The starting design is a 119-residue nanobody (VHH) modelled against an arsenic resistance operon repressor from Bacillota, or possibly one domain of it. All structures and effects on binding are computed from predicted complexes, not measured.

Target sequence: MRKIEIYEPAGCASGFCDPAIEKDLLRMEHLVQDLRERGVSISRYNIIDDGPAFLANEAVKTALVEDGVEALPFIVVEGKLESKGEYPTDLEFAKWAGLPWSDLANYANIEKRANALAVEGTESGCGKCG

Starting binder sequence: EVQLVESGGGLVKPGGSLRLSCAASGFTFSTWGMAWFRQAPGKEREFVSKINSNGSTYYADSVKGRFTISRDNAKNSLYLQMNSLRAEDTAVYYCARWARYSPSGGGIWGQGTLVTVSS

Modelled complex:
């Protein structure tokens, strides 16, 4: 299974949080727990608390300089930065982790339900970004 | 400098097709989700379609089954194939770099390309 590193924005640290961000953070807590129970190596770094980790990874450091903190989260898989600007789906994470086909079927069903809800969340979370 | 340049808009009859393109430069295209939005006269800008960095796709209900989003990372290009066009699809279409949690939206939008569906 591959090593996954998630470099994350401050999130809800200021006590104010967009509902879409809050939903994604809750989903991430459950997903990370589930993947760790399956033996996946997952690290989460928060820009507020884990600044040194952001500077220690050259791809992450470069991405911060080029795109700013607004580009968080970054997803790094086996040292390669694969995604910016959103938390990927559970299925995308399961695929990056290298889980067997039987496990992917479960995440595919979860993604189906999430896609139905994400259209509404997109309207509240990003359809009017800016 | 980050730039997004749309093309392919025009006048088309109902039931027709158009293919929009978006050329991206100034950033690492392959790591970003990309999206199409549209704005009809007198209305708010609305979500049309999104494609993630890994190729997963999402569509607004109003366009599902008629529009297909795609990307070519080697060409730093985003596409929107629009089939079975209707009058209500008339809008300026914008290419956007997806940044879910940026209140400023990252400010990364193209200039737009006009699509007019009219008999």

Residues are numbered sequentially along each chain, not by an antibody scheme. In CDR1, Thr31 lies against target Leu81, Glu82 and Lys84, while Trp32 rests on target Asp67, Ala71, Lys84 and Gly85. In CDR2, Lys50 forms a salt bridge with target Glu86, Ser53 hydrogen-bonds to the target Glu82 backbone, and Asn52 and Asn54 hydrogen-bond to target Glu92.

In CDR3, Arg97 and Arg100 pair with target Asp67 and Asp24, respectively, Trp98 covers target Glu86 and Thr122, and Tyr101 sits among target Ile21, Asp24, Pro73 and Tyr87. Binder Glu44, Phe47 and Tyr58 contact target Lys128, Thr122 and Asn115, respectively. Each variant is compared with the parent sequence, meaning the best design up to that point.

## Variant 1: N52S

Binder Asn52 in CDR2 hydrogen-bonds to target Glu92. The N52S form is predicted to grip the target more tightly and becomes the parent sequence. Serine keeps the bond, while binder Asn54 and Ser56 settle against target Trp96 and Glu92, and binder Arg100 bonds to the target Ala118 backbone. The shorter donor may let the loop sit closer.

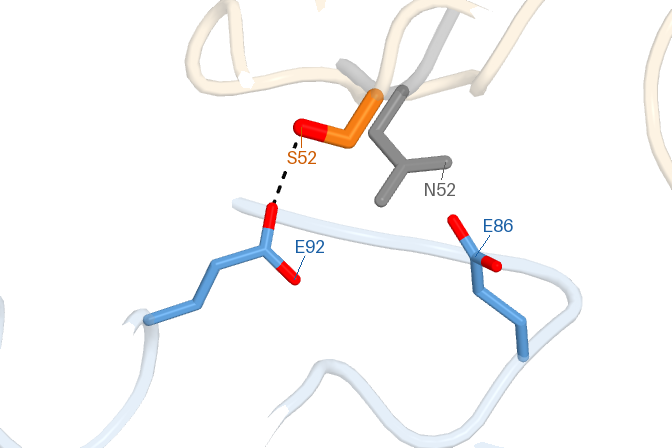
N52S beside target Glu86 and Glu92, with the old side chain gray, the new one orange and target residues blue. Each close-up shows one of several predicted models, with close polar atoms joined by dashes; the text follows the consensus of the predictions, so the two can differ.

## Variant 2: S53E

Binder Ser53 in CDR2 hydrogen-bonds to the backbone of target Glu82. Modelling S53E suggests far poorer binding, and the parent sequence is retained. The binder cannot be placed reliably, so no new contacts can be assigned. Glutamate probably suits this site badly because it loses the hydroxyl donor and brings negative charge to an acidic surface.

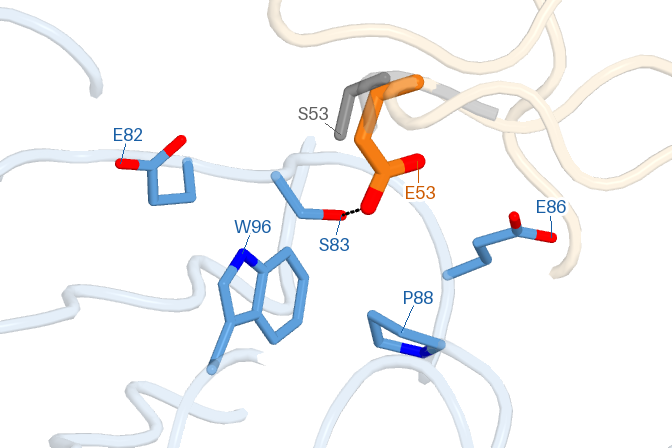
S53E with target Glu82, Ser83, Glu86, Pro88 and Trp96.

## Variant 3: S56T

Binder Ser56 in CDR2 lies against target Glu92 and hydrogen-bonds to it. S56T is expected to make the nanobody bind better and is carried forward. Threonine preserves the hydrogen bond, and binder Tyr58 gains a bond to target Asn115 and contact with Val119. Binder Tyr101 and Trp109 lose contact with target Pro73 and Cys126, respectively. The branched side chain may steady the loop while still presenting a hydroxyl.

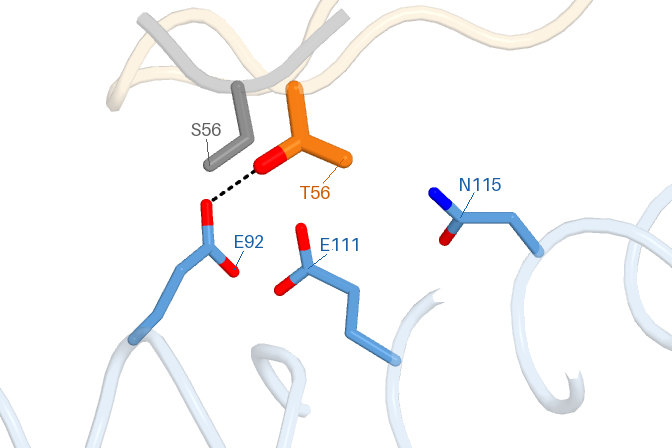
S56T with target Glu92, Glu111 and Asn115.

## Variant 4: W32D

Binder Trp32 in CDR1 rests on target Asp67, Ala71 and Lys84. The W32D form is predicted to grip far less tightly and is not retained. Aspartate forms a salt bridge with target Lys84, while binder Arg97 pairs with target Asp67 but also approaches the like-charged Lys84. Binder Asn54 loses contact with target Trp96. The new charge pairs apparently cannot replace the broad surface of the indole ring.

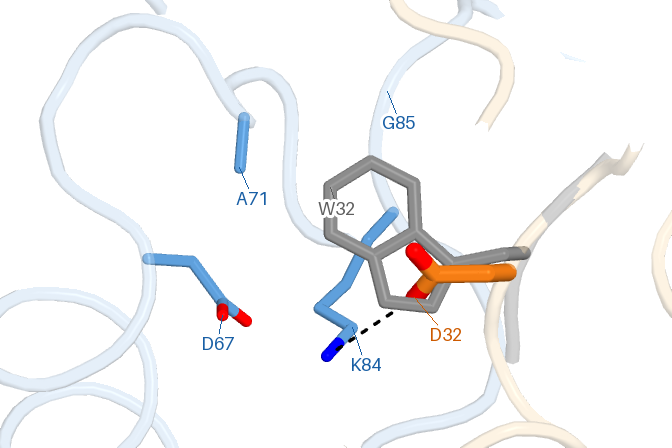
W32D with target Asp67, Ala71, Lys84 and Gly85.

## Variant 5: R100G

Binder Arg100 in CDR3 lies against target Glu86 and shares a backbone hydrogen bond with target Gly85. Calculations on R100G suggest much poorer binding, leaving the parent sequence unchanged. No dependable binding orientation emerges. Glycine, which lacks a beta carbon, may make the loop too flexible to hold its backbone against the target.

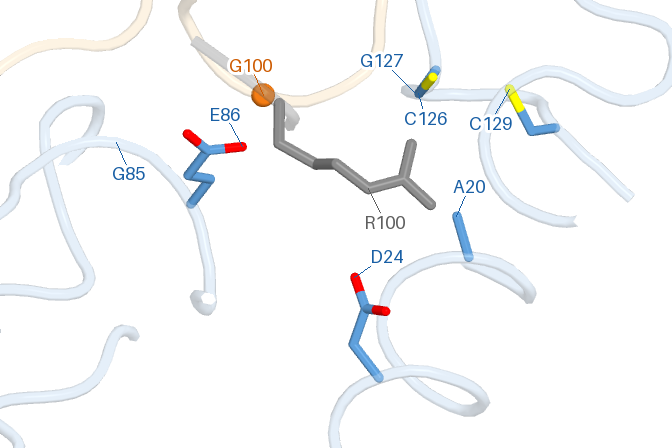
R100G laid onto the earlier design's pose, with target residues including Asp24, Gly85 and Glu86.

## Variant 6: N54G

Binder Asn54 in CDR2 contacts target Glu92 and Trp96. N54G makes the nanobody bind better in the prediction and joins the parent sequence. The glycine only grazes target Glu92, but the binder shifts: its Ser53 gains a hydrogen bond to target Ser83, and its Tyr58 loses the one to target Asn115. Glycine may ease the turn or make room for the loop to reseat.

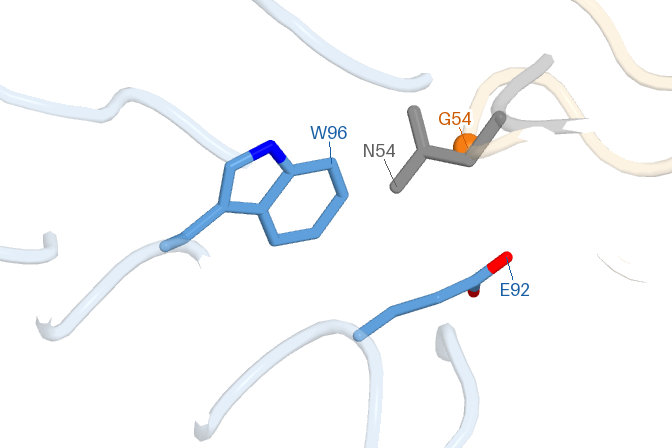
N54G with target Glu92 and Trp96.

## Variant 7: T31R

Binder Thr31 in CDR1 touches target Leu81, Glu82 and Lys84, and its backbone hydrogen-bonds to that of Lys84. The T31R form is computed to grip less tightly and is set aside. Arginine keeps the backbone bond, adding a salt bridge with target Glu82 and a bond to the Leu81 backbone. It also approaches target Lys80, and this repulsion or the cost of ordering a long side chain may outweigh the gains.

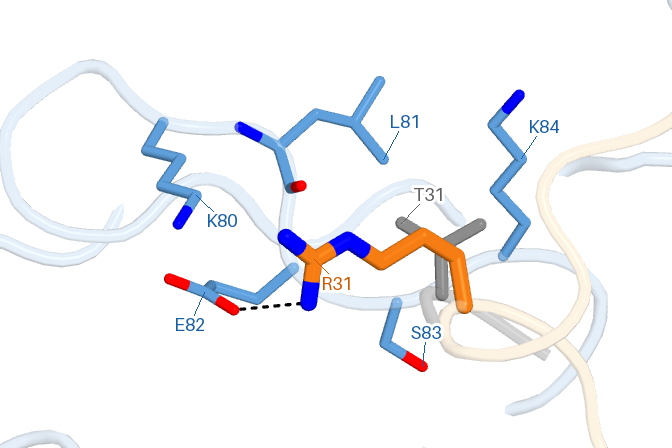
T31R with the target segment from Lys80 to Lys84.

## Variant 8: G55N/A99N

Binder Gly55 in CDR2 and Ala99 in CDR3 make only marginal contact with target Glu92 and Gly85, respectively. Modelling G55N/A99N suggests better binding, and both replacements are carried forward. The binder shifts, and its Asn99 hydrogen-bonds to the target Glu70 backbone, while its Asn55 remains peripheral. The new bond is a plausible contributor, but the two replacements are not tested separately.

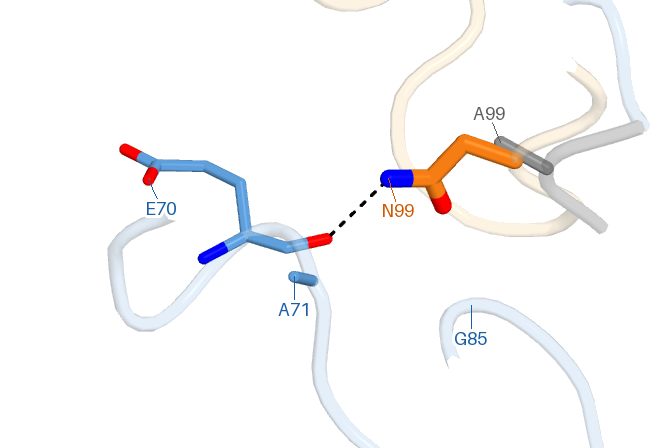
A99N with target Glu70, Ala71 and Gly85.

## Variant 9: T31Y/T56H

Binder Thr31 lies along target Leu81, Glu82 and Lys84, and binder Thr56 hydrogen-bonds to target Glu92. T31Y/T56H is expected to make the nanobody bind far worse, and neither replacement is kept. Tyrosine preserves the strand contacts. Histidine leaves Glu92, touching target Thr89 and bonding to Glu111 and Asn115. The binder's Gly54 backbone gains a bond to target Glu92, but its Ser53 loses the bond to target Glu82. Added bulk may disturb the fit, although either replacement could be responsible.

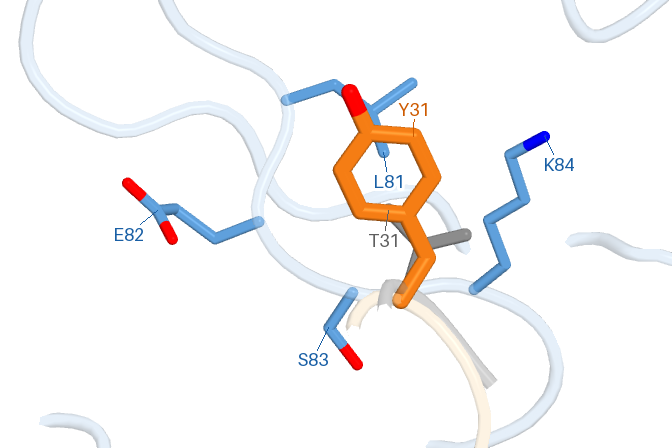
T31Y with target Leu81, Glu82, Ser83 and Lys84.

## Variant 10: S53W

Binder Ser53 still hydrogen-bonds to the target Glu82 backbone. The S53W form has a much weaker predicted grip, so the parent sequence stands. Tryptophan contacts target Ser83, Pro88, Glu92 and Trp96, bonding to Glu92. The binder shifts and its Arg97 pairs with target Asp67, but its Thr31 loses target Leu81 and Lys84 as packing partners and its Trp98 loses a bond to target Glu86. The large ring seems to fit only at the expense of contacts elsewhere.

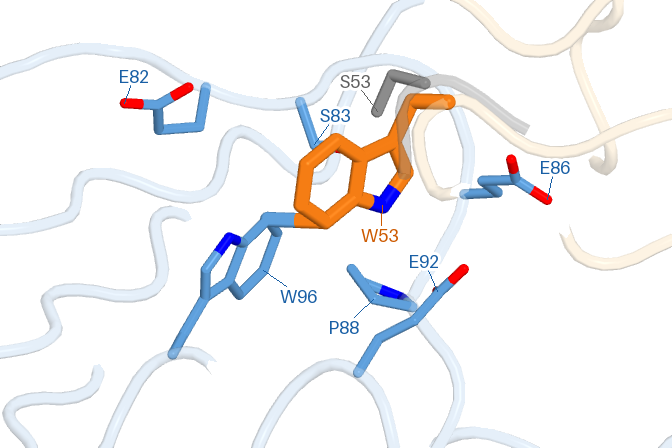
S53W with target residues including Ser83, Pro88, Glu92 and Trp96.

## Variant 11: N55I

Binder Asn55 in CDR2 scarcely reaches target Glu92. Calculations on N55I suggest essentially unchanged binding, and asparagine stays. Isoleucine makes equally little contact, which probably explains why polar and hydrophobic side chains fare alike here.

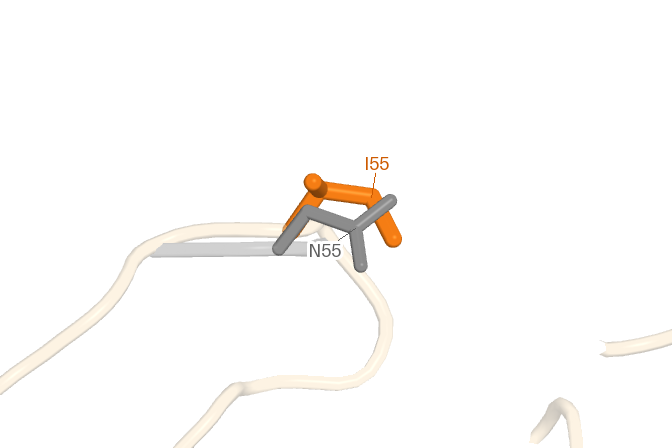
N55I, with no target residue close enough to be drawn.

## Variant 12: N99H/S102T

In CDR3, binder Asn99 hydrogen-bonds to the backbone of target Glu70, a residue that binder Ser102 only brushes. N99H/S102T is predicted to make the nanobody bind worse and is dropped. Both new side chains make marginal contact, and the bond to Glu70 disappears. Binder Tyr101 loses target Pro73, although binder Arg97 pairs with target Asp67. The missing hydrogen bond may contribute, but the two effects cannot be separated.

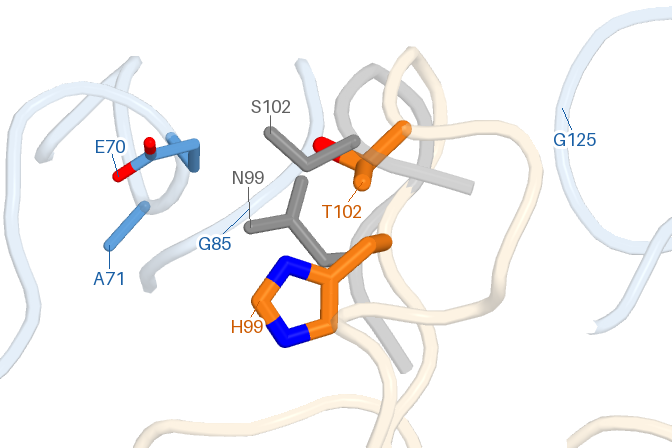
N99H/S102T with target Glu70, Ala71, Gly85 and Gly125.

## Variant 13: R97F/Y101L

In CDR3, binder Arg97 lightly touches target Asp67, while binder Tyr101 nestles among target Ile21, Asp24, Pro73 and Tyr87 and hydrogen-bonds to Asp24. The R97F/Y101L form is computed to grip far less tightly and is not retained. Its placement is too uncertain to define contacts. Losing the tyrosine ring and hydroxyl is a plausible cause, but phenylalanine at position 97 could also disturb the loop.

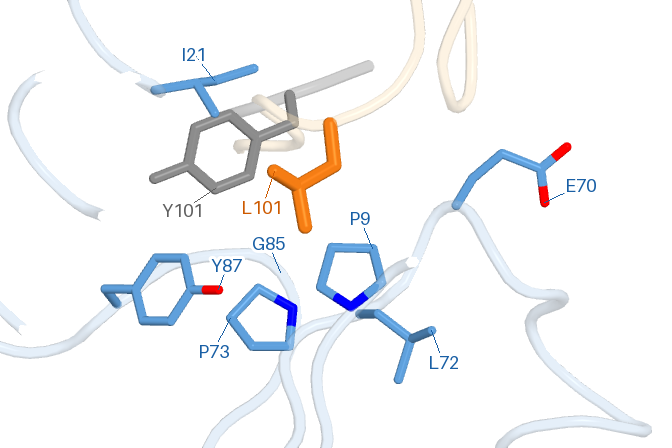
Y101L with target residues including Ile21, Pro73 and Tyr87.

## Variant 14: S102R

Binder Ser102 in CDR3 makes glancing contact with target Glu70. Modelling S102R suggests about the same binding, and serine stays. Arginine lies against that glutamate without forming a salt bridge, so the extra contact at the rim appears to add little.

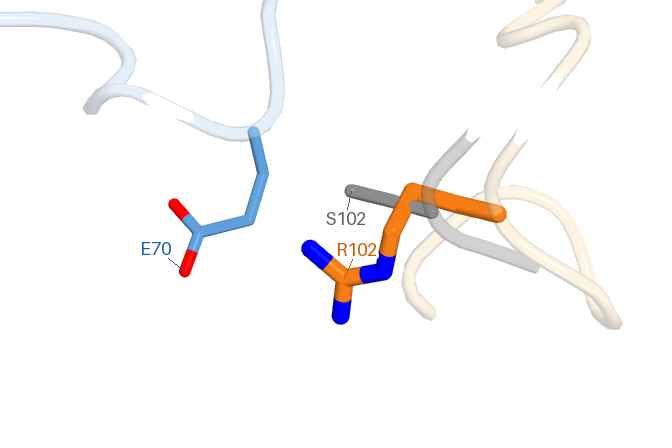
S102R with target Glu70.

## Variant 15: R100A

In the current parent sequence, binder Arg100 forms a salt bridge with target Asp24, contacts Glu86 and bonds backbone to backbone with Gly85. R100A is expected to leave binding about the same, and arginine is retained. Alanine loses the salt bridge but keeps the other two interactions. Together with R100G, this suggests that the beta carbon and backbone geometry matter more than the charge.

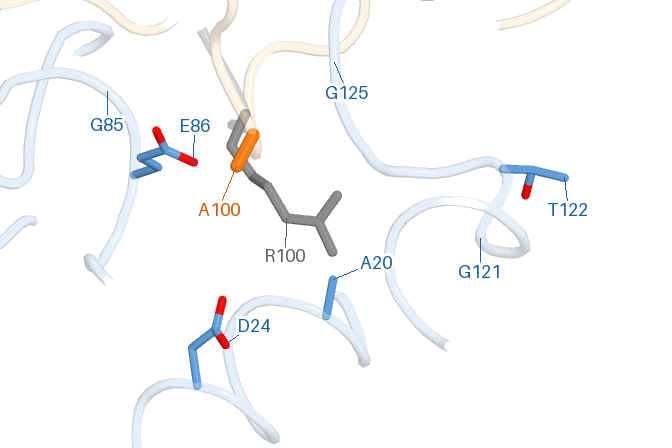
R100A with target residues including Asp24, Gly85 and Glu86.

## Variant 16: N99S

Binder Asn99 links CDR3 to the target Glu70 backbone through a hydrogen bond. The N99S form is predicted to grip less tightly and is set aside. Serine also bonds to that backbone, so the contacts do not explain the difference.

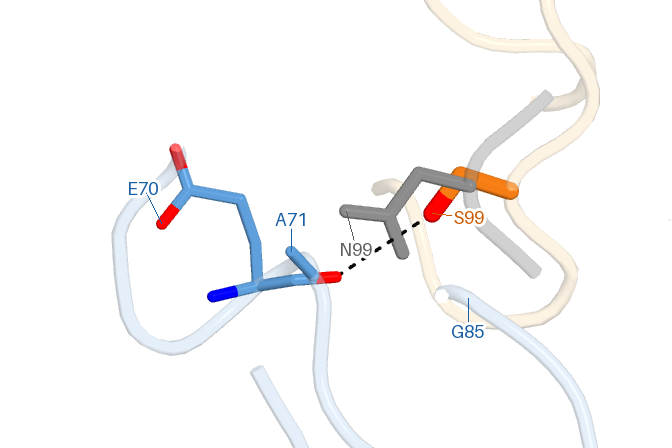
N99S with target Glu70, Ala71 and Gly85.

## Variant 17: S52E

Binder Ser52 in CDR2 hydrogen-bonds to target Glu92. Calculations on S52E suggest far poorer binding, and the parent sequence is unchanged. Glutamate touches target Pro88 but loses the bond and sits close to target Glu86 and Glu92. Repulsion among these carboxylates is the likely cause.

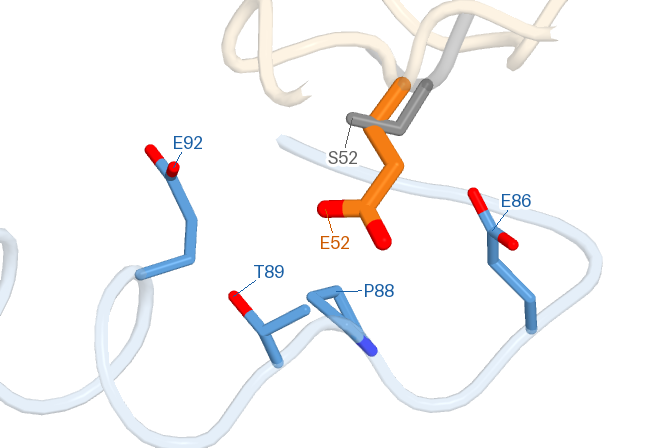
S52E with target Glu86, Pro88, Thr89 and Glu92.

## Final design and target preferences

The best design overall is variant 8, which carries N52S/N54G/G55N/S56T/A99N. It is predicted to bind far better than the starting design, and its interface is modelled with confidence.

Final binder sequence: EVQLVESGGGLVKPGGSLRLSCAASGFTFSTWGMAWFRQAPGKEREFVSKISSGNTTYYADSVKGRFTISRDNAKNSLYLQMNSLRAEDTAVYYCARWNRYSPSGGGIWGQGTLVTVSS

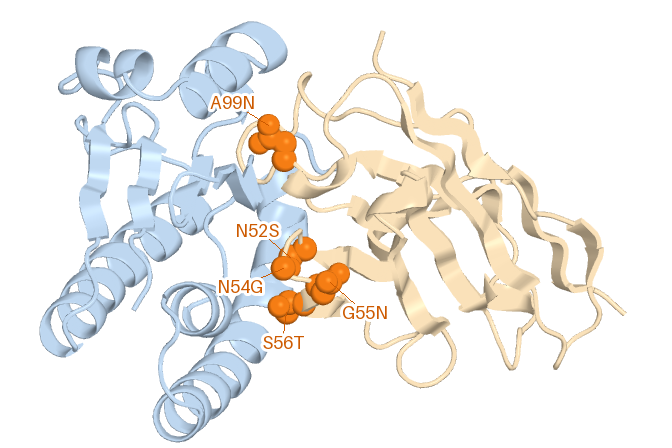
The final complex, with the target pale blue, the binder pale orange and side chains that differ from the start shown as orange spheres.

The predictions favor a compact CDR2 that offers hydrogen-bond donors to the target's acidic surface. Binder Ser52 and Thr56 engage target Glu92, binder Ser53 meets the target Glu82 backbone, and glycine is preferred to asparagine at binder position 54. Glutamate at position 52 or 53 and tryptophan at 53 are strongly disfavored. In CDR1, threonine at 31 suits the target strand better than arginine, and the large aromatic Trp32 fares far better than aspartate.

In CDR3, the predictions favor asparagine at 99, facing the target Glu70 backbone, and arginine or alanine, but not glycine, at 100. Binder Tyr101 appears worth preserving for its ring contacts and its bond to target Asp24, although it is only tested alongside another replacement. Binder Phe47, Lys50 and Trp98 complete the interface around target Glu86 and Thr122 but are never varied, while peripheral binder positions 55 and 102 tolerate the single replacements tried. Overall, the models favor small donors and preserved backbone hydrogen bonds over added bulk or extra salt bridges, and they disfavor acidic side chains facing the target's glutamates.